# Fitting a helical minibinder to a DUF177 protein

How can a binder grip a surface where charged and oily groups lie side by side? Carboxylates need partners to make up for the water they lose, while nonpolar patches need close packing. This site on a DUF177 domain-containing protein from Alloprevotella, rich in glutamate and aspartate, poses both problems.

Target sequence: MANLENLQIDLKRATAANESFDLSLDDHFFQQLEQEEISGGSIRVKCSIKQFTEDTFQLNFDIAGEVEVLCDRCLDAVRLPVAIRDHCFVSYGEENENLEIKCISPSERIYDLSWDIYELIETSLPIERKHPQGLCNEDMLGRFQIENEE

Starting binder, with 92 residues and three helices: MSRQQIRRKIRELLPDFDAILKILKDKKKDLQKYFEKKYKLNVKNYPFSDILKIVKKTDNKDKQEVVKKFFEYQDELFKIRQKINKLKIQLQ

Predicted starting complex, target first:
């Protein structure tokens, strides 16, 4: 609960004050989110906010560290590095043409960064999530084979 | 397709992926508990892949069904991962 409060931002106030955010997120951050893919990690998040249009904010993220996921080959845990410099858009108004944006109600003053951070991390993970060569159990890698003890 | 549109499409697949992964994690825990109790071994000393090799040979019909379902859900997770991988290639 305390970690989510650090990620709740008044976008208009933060932009007017030219605020930026520098956060350290750990296993607790990932375990509090309603998602199953990332079981933990240790990441540093830097976020700055600028106004993109009258009703739209651009959130700029610099995220670095490591996360823990399941190995695609053996389903045991593996830690993967994260290094992301990217952005997303949030709007109180109508969506701008050619942009996919989250639109939030004008009555909602507080915006939660948690899912933006998670989504940037998840989409940045490599296509294959595996241990170094030779560390996985080959039986899990051959799941198209039927193992019959009879 | 724009990078934002690709990320949106990946995000649309995540609920199904997470639901299946949660089922697999629950079955993993079930099989780990069975392994500990039946063989009196510490699960921390064994990767789950080794535990699965041993448990799938069980005479316990209820656990045979759990193992069967585990592999079925693993195949479904793989299919969703393949869809996500195709989309991630387009981000490059």
């Amino acid at each position: 609960m305390a970690n989510l409060e650090n990620l709740q931002i008044d976008l208009k106030r933060a932009t007017a004050a030219n605020e930026s955010f520098d956060l350290s997120l750990d296993d607790h951050f990932f375990q509090q989110l309603e998602q199953e893919e990332i079981s933990g990690g240790s990441i540093r998040v830097k976020c700055s906010i600028k106004q993109f249009t009258e009703d739209t904010f651009q959130l700029n993220f610099d995220i670095a560290g490591e996360v823990e996921v399941l190995c695609d080959r053996c389903l045991d845990a593996v830690r993967l590095p994260v290094a992301i410099r990217d952005h997303c858009f949030v709007s109180y108004g109508e969506e701008n043409e050619n942009l996919e944006i989250k639109c939030i109600s004008p009555s909602e003053r507080i915006y939660d960064l948690s899912w933006d951070i998670y989504e940037l991390i998840e989409t940045s993970l490599p296509i294959e999530r595996k241990h170094p060569q030779g560390l996985c159990n080959e039986d899990m890698l051959g799941r198209f084979q039927i193992e019959n003890e009879e | 397709m724009s990078r934002q549109q690709i990320r949106r499409k990946i995000r649309e697949l995540l609920p199904d992926f997470d639901a299946i992964l949660k089922i697999l994690k629950d079955k993993k825990k079930d099989l780990q508990k069975y392994f500990e109790k039946k063989y009196k071994l510490n699960v921390k000393n064994y990767p789950f892949s080794d535990i699965l090799k041993i448990v799938k040979k069980t005479d316990n019909k209820d656990k045979q069904e759990v193992v069967k379902k585990f592999f079925e859900y693993q195949d479904e997770l793989f299919k969703i991962r393949q869809k996500i991988n195709k989309l991630k290639i387009q981000l490059q």

All structures and binding outcomes here are computational predictions, and none has been measured. Each step makes substitutions in the parent sequence, meaning the best design so far. Target residues are marked as such, and all others belong to the binder.

## The helix faces near target E122 and R143

What happens with L14R + L24R in helix 1, together with K56L in helix 2?

Result: Predicted binding is essentially unchanged, and the parent sequence stays. L14 only grazes target E122, whereas R14 forms a salt bridge with it. R24 brushes target L70, and position 56 has no steady partner. The binder also shifts, and K25 loses its hydrogen bond to the target E36 backbone, so gains and losses may cancel.

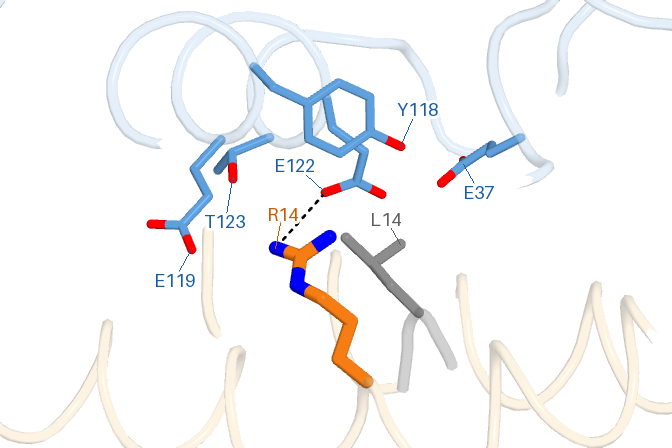
L14R near target E119 and E122, with the old side chain gray, the new one orange and target residues blue. These views use one predicted model apiece and draw its polar contacts as dashes; the text follows the consensus of the predictions, so the two can differ.

How does R7V + K88I + L91M, spanning helices 1 and 3, fare?

Result: The modelled interface deteriorates sharply, and the binder cannot be placed reliably. In the parent sequence, R7 pairs with target D86, while K88 pairs with target E122 and hydrogen-bonds to the backbone of target E122 and L125. L91 skims target T123. Valine and isoleucine cannot make those polar links, but the blame cannot be assigned to any one substitution.

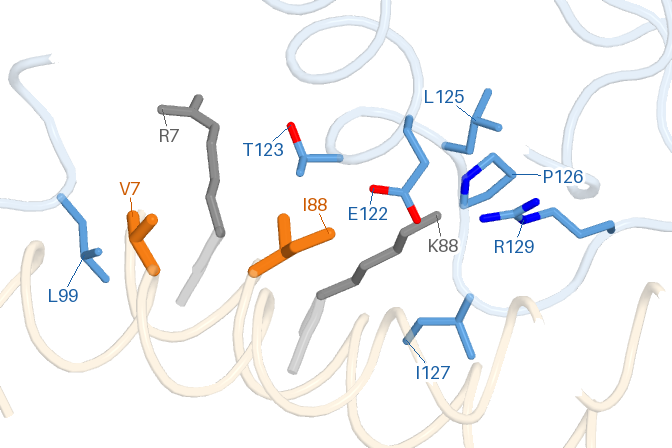
K88I and R7V, shown with target L99, E122, T123 and L125.

What does K56D + Q74N do in helices 2 and 3?

Result: The pair is predicted to be harmless, but is not kept. Position 56 has no lasting contact with either charge, and shortening the amide at 74 trades packing against target R143 for target F144.

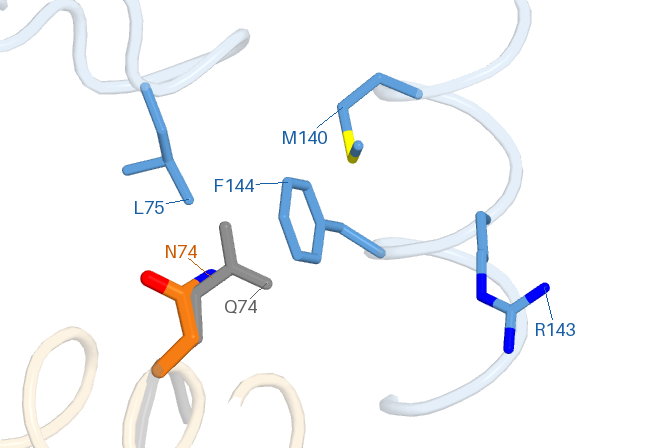
Q74N beside target R143 and F144.

What follows from F17N + L21R + K88G, in helices 1 and 3?

Result: This variant is expected to be a weaker binder, and has no dependable bound model. In the parent sequence, F17 rests against target E37, and L21 against target E36, E37 and L70. Polar replacements may spoil that packing, while glycine removes the side-chain contacts of K88 and may loosen its helix.

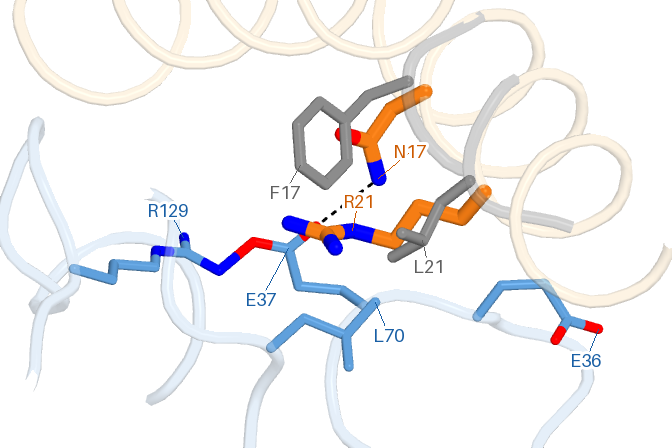
L21R and F17N near target E36, E37 and L70.

What does Q74N in helix 3 do alone?

Result: Predicted binding stays about level. The shorter side chain leaves target R143 and just reaches target L75, suggesting that the original contact contributes little.

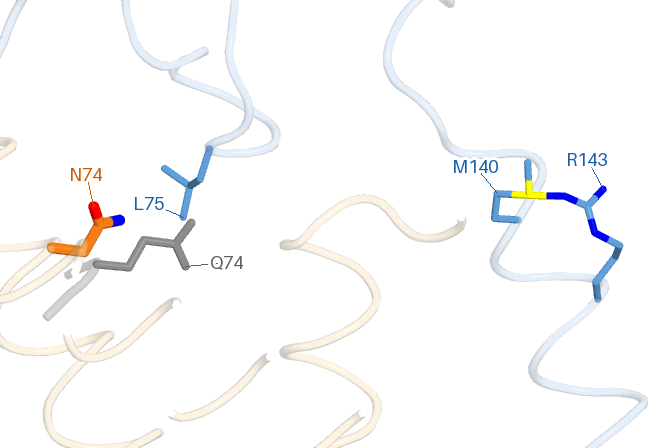
Q74N with target L75, M140 and R143.

And how about D18N + N60D + Q74N, in helix 1, a loop and helix 3?

Result: The calculation shows no real preference, so the starting design remains the parent sequence. N18 keeps the packing against target Q35 and E36 and adds a hydrogen bond to the latter's backbone, while S49 loses its bond to target N137. Position 60 has no steady partner, and N74 makes only glancing contacts.

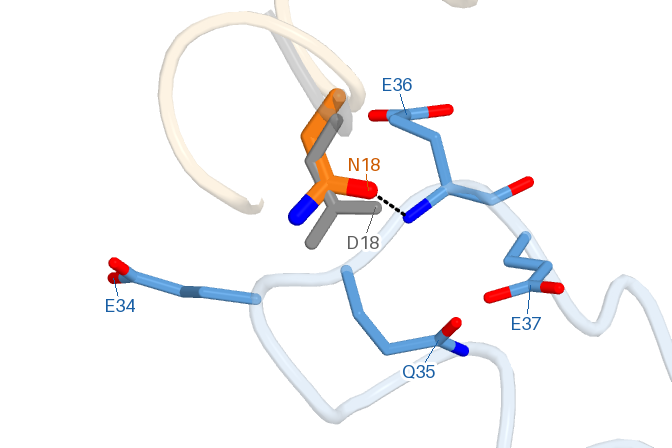
D18N beside target Q35 and E36.

## Around target I127 and the E100 loop

What comes of R81E + N85L in helix 3?

Result: Predicted binding is about unchanged, and neither substitution is kept. Reversing the charge at 81 removes salt bridges to target E37 and D72 and leaves a carboxylate near the latter. It also removes a positive charge from beside target R129, which may compensate. L85 lies against target I127 just as N85 does.

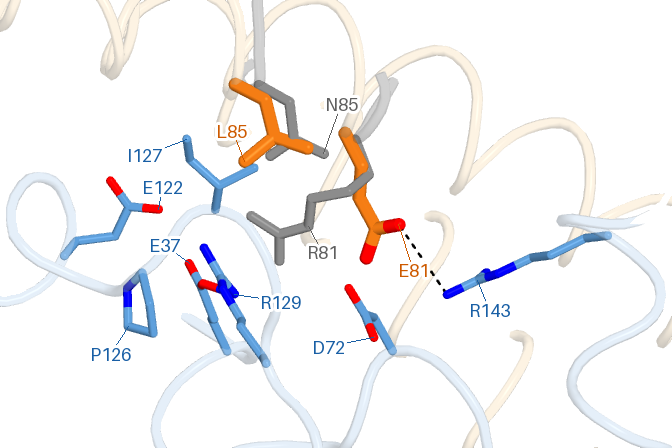
R81E and N85L among target E37, D72, I127 and R129.

How does the design respond to Q4E + D18N + K88I, in helices 1 and 3?

Result: Predicted binding is greatly improved, and this becomes the parent sequence. E4 extends the packing at its position from target E100 to target I101 and K102, and N18 again bonds to the target E36 backbone. I88 gives up lysine's polar links but stays against target T123, where L91 also settles as the binder shifts.

A neutral side chain at 88 may relieve repulsion from target R129. Yet K88I also appears in a strongly disfavored variant, and D18N in a neutral one, so the credit belongs to the combination.

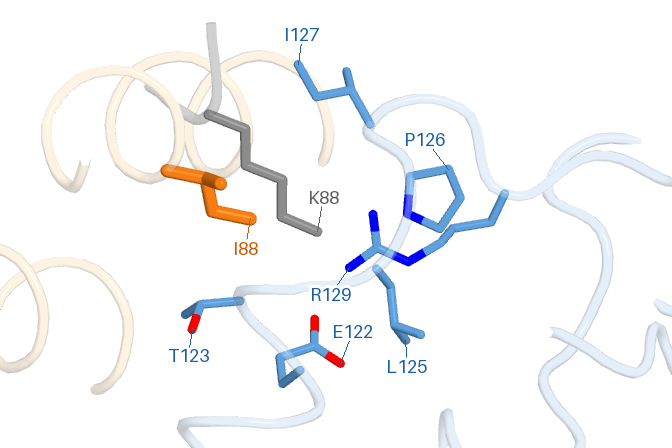
K88I beside target E122, T123 and R129.

What is the effect of E4Q + K69E + I89E, in the same two helices?

Result: The calculation strongly disfavors this set. Q4 loses contact with target K102, though it gains a hydrogen bond to the target I101 backbone. E89 puts a charge against nonpolar target I127, where isoleucine plausibly fits better. Position 69 has no steady contact, and L21 slips off target E37. The substitution at 4, at 89 or both could account for the loss.

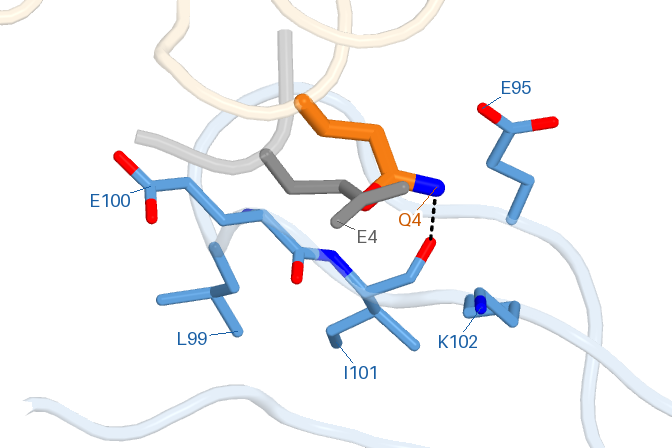
E4Q near target E100, I101 and K102.

## The acidic patches at target E119 and E36

What happens with R11H + L21K + L91H, in helices 1 and 3?

Result: A much weaker binder is expected, with no trustworthy placement on the target. In the parent sequence, R11 pairs with target E119, L21 lies against target E36 and E37, and L91 meets target T123. Histidine is shorter than arginine and mostly neutral, so the salt bridge is probably lost, and both leucine contacts may suffer too.

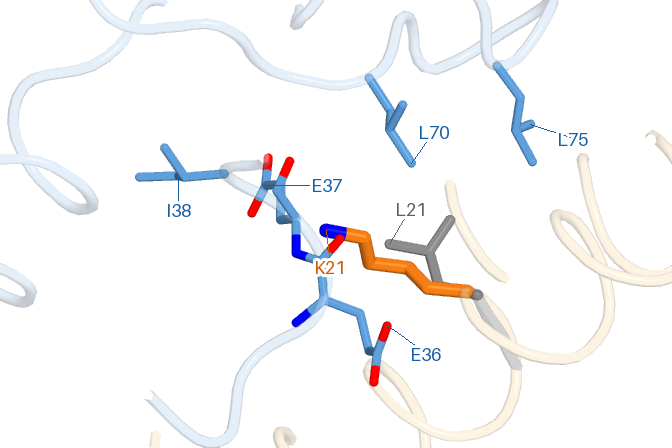
L21K overlaid on the parent's pose, near target E36, E37 and L70.

Where does E72Q, in helix 3, leave the design?

Result: It is predicted to be harmless and is not carried forward. Neither side chain engages the target steadily, which fits the lack of effect.

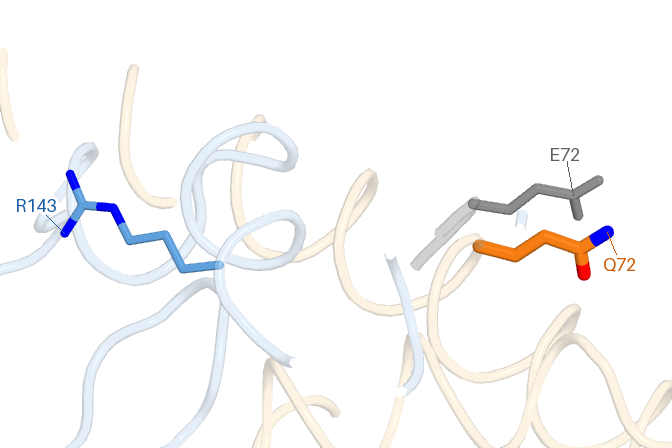
E72Q shown with target R143.

What does L21V + R81K do in helices 1 and 3?

Result: Predicted binding is reduced. The shorter V21 reaches target E36 but no longer target E37, and K25 loses its backbone hydrogen bond in that loop. K81 keeps salt bridges to target E37 and D72 but lacks the one R81 now makes to target E122. Since position 81 tolerates even a charge reversal in an earlier step, the lost leucine is the likelier cause, though it is not tested alone.

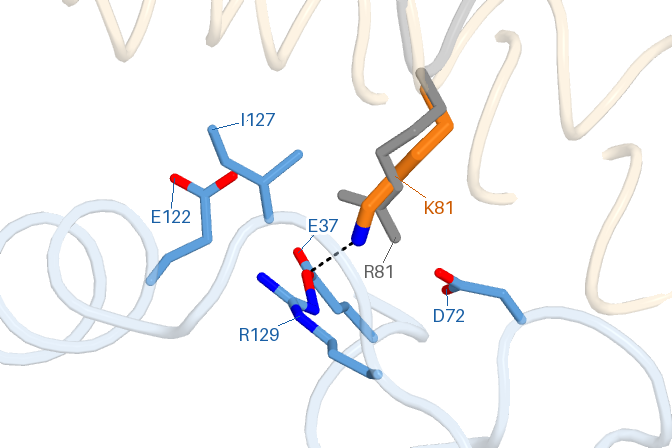
R81K among target E37, D72 and E122.

How does L14R + S49M, in helices 1 and 2, turn out?

Result: The modelled interface improves, and both substitutions join the parent sequence. Where L14 has no steady partner, R14 lies against target W115 and forms salt bridges with target E119 and E122. Position 49 exchanges a backbone hydrogen bond to target D76 for methionine packing against target C74, and the binder shifts. Both changes make chemical sense, but their shares are unknown, and L14R also appears in an earlier set that brings no gain.

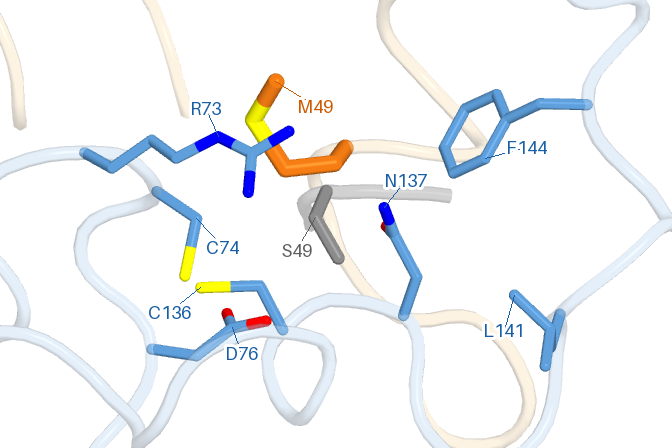
S49M beside target C74, D76 and N137.

What happens when R11K swaps one positive side chain for another in helix 1?

Result: The substitution is predicted to be harmful. R11 both lies against target E119 and pairs with its charge, whereas K11 holds no lasting contact. Charge alone seems insufficient here: arginine's longer reach and broad guanidinium group are probably what let it engage this glutamate.

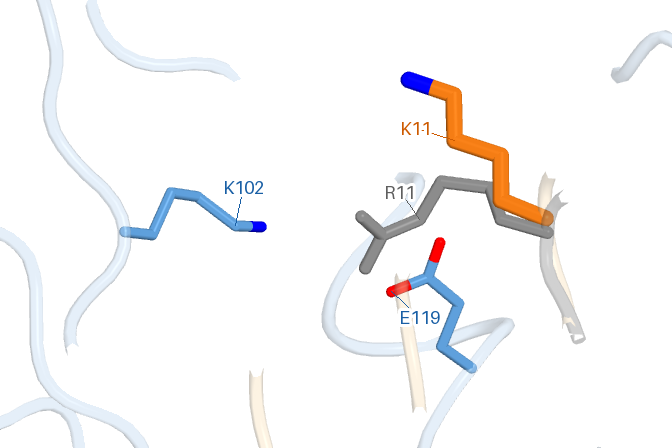
R11K near target K102 and E119.

## The target surface from L70 to I101

What follows from Q5M + R8Y + R81D, in helices 1 and 3?

Result: Predicted binding hardly moves, and the parent sequence stays. M5 keeps the contact with target E100, while Y8 loses arginine's hydrogen bond to the target L99 backbone. D81 trades salt bridges with target E37 and D72 for one with target R129. With both charges nearby, position 81 seems to meet attraction and repulsion whichever sign it carries.

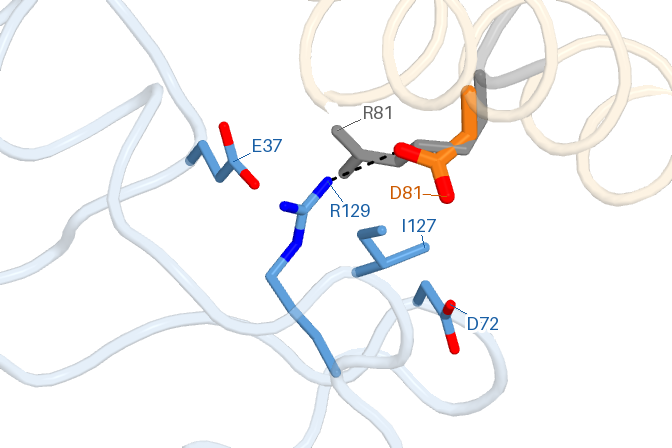
R81D among target E37, D72 and R129.

What does L24R in helix 1 do alone?

Result: The calculation favors it, and it enters the parent sequence. L24 rests against target L75, whereas R24 only brushes target L70 and L75, so its own contacts do not explain the gain. The binder shifts, bringing P47 onto target N137 and M49 onto target L75 while giving up some contacts with target E36 and E37. The benefit may come from this repositioning, and may depend on context, since the earlier set containing L24R is neutral.

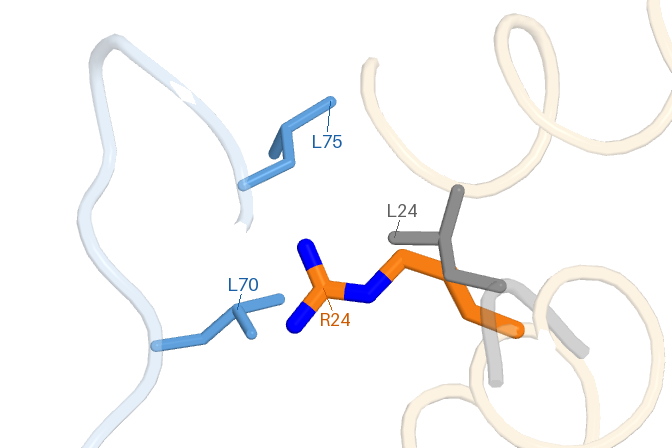
L24R beside target L70 and L75.

How does R14G + P47I + N85L fare, in helix 1, a loop and helix 3?

Result: Predicted binding is greatly reduced, leaving no reliable bound structure. Glycine cannot reproduce the salt bridges from R14 to target E119 and E122, and may destabilize helix 1. Replacing P47, which touches target N137, may reshape its loop. N85L, at target I127, is tolerated in an earlier step and is the less likely culprit.

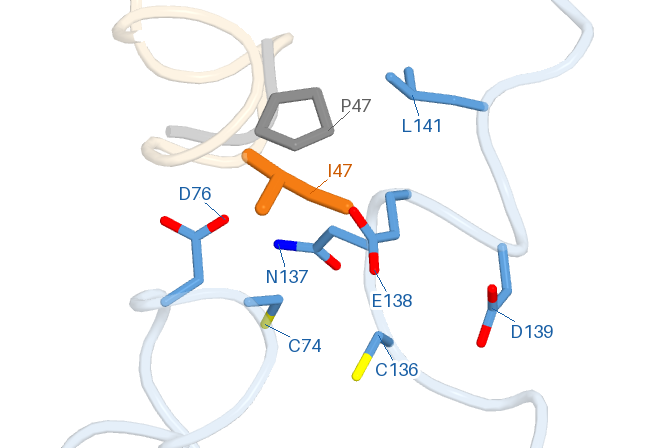
P47I overlaid on the parent's pose, near target D76, N137 and L141.

What comes of R3K + R8E + L52V, in helices 1 and 2?

Result: Predicted binding is roughly unchanged, and the set is not kept. K3 loses arginine's salt bridge to target D86. E8 gives up a salt bridge to target E95 and hydrogen bonds to the backbone of target L99 and I101, while V52 loses a faint touch on target L75. The contacts do not explain why these losses cost so little.

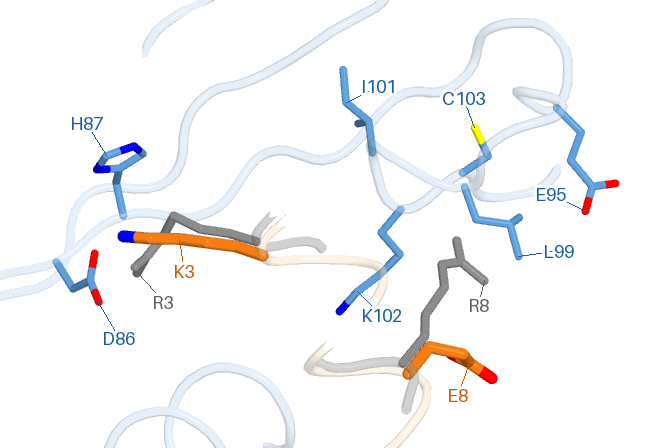
R8E and R3K with target D86, E95, L99 and I101.

## The interface as a whole

The best design carries Q4E + L14R + D18N + L24R + S49M + K88I and is expected to be a much stronger binder than the starting one.

Final sequence: MSREQIRRKIRELRPDFNAILKIRKDKKKDLQKYFEKKYKLNVKNYPFMDILKIVKKTDNKDKQEVVKKFFEYQDELFKIRQKINKLIIQLQ

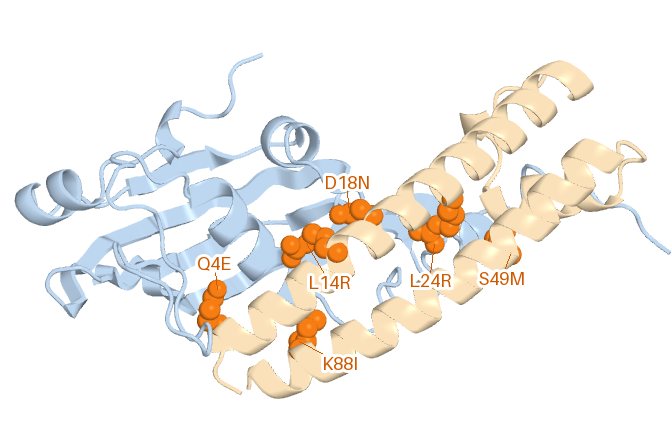
The final complex, with the target pale blue, the binder pale orange and side chains that differ from the start as orange spheres.

The predictions favor a helix 1 that offers arginine to the target's acidic helix: R11 for target E119, and R14 for target E119 and E122. At target Q35 to E37, they favor packing by F17 and L21 and accommodate a neutral amide at 18. They also favor glutamate at 4 near target K102, methionine at 49 against target C74 and L75, nonpolar side chains at 88 and 91 against target T123, and arginine at 24. Only the preferences at 11 and 24 rest on single substitutions, and the rest are inferred from combinations.

The calculations argue against shortening R11, even to lysine, and against replacing L21, since every variant that does so is disfavored. Glycine at 14 or 88, a carboxylate at 89, and the loss of R7 or P47 are also suspect, though none is tested alone. Positions 56, 60, 72 and 74 look permissive, and 81 accepts either charge, so a salt bridge in a model does not by itself show that a residue carries the interface.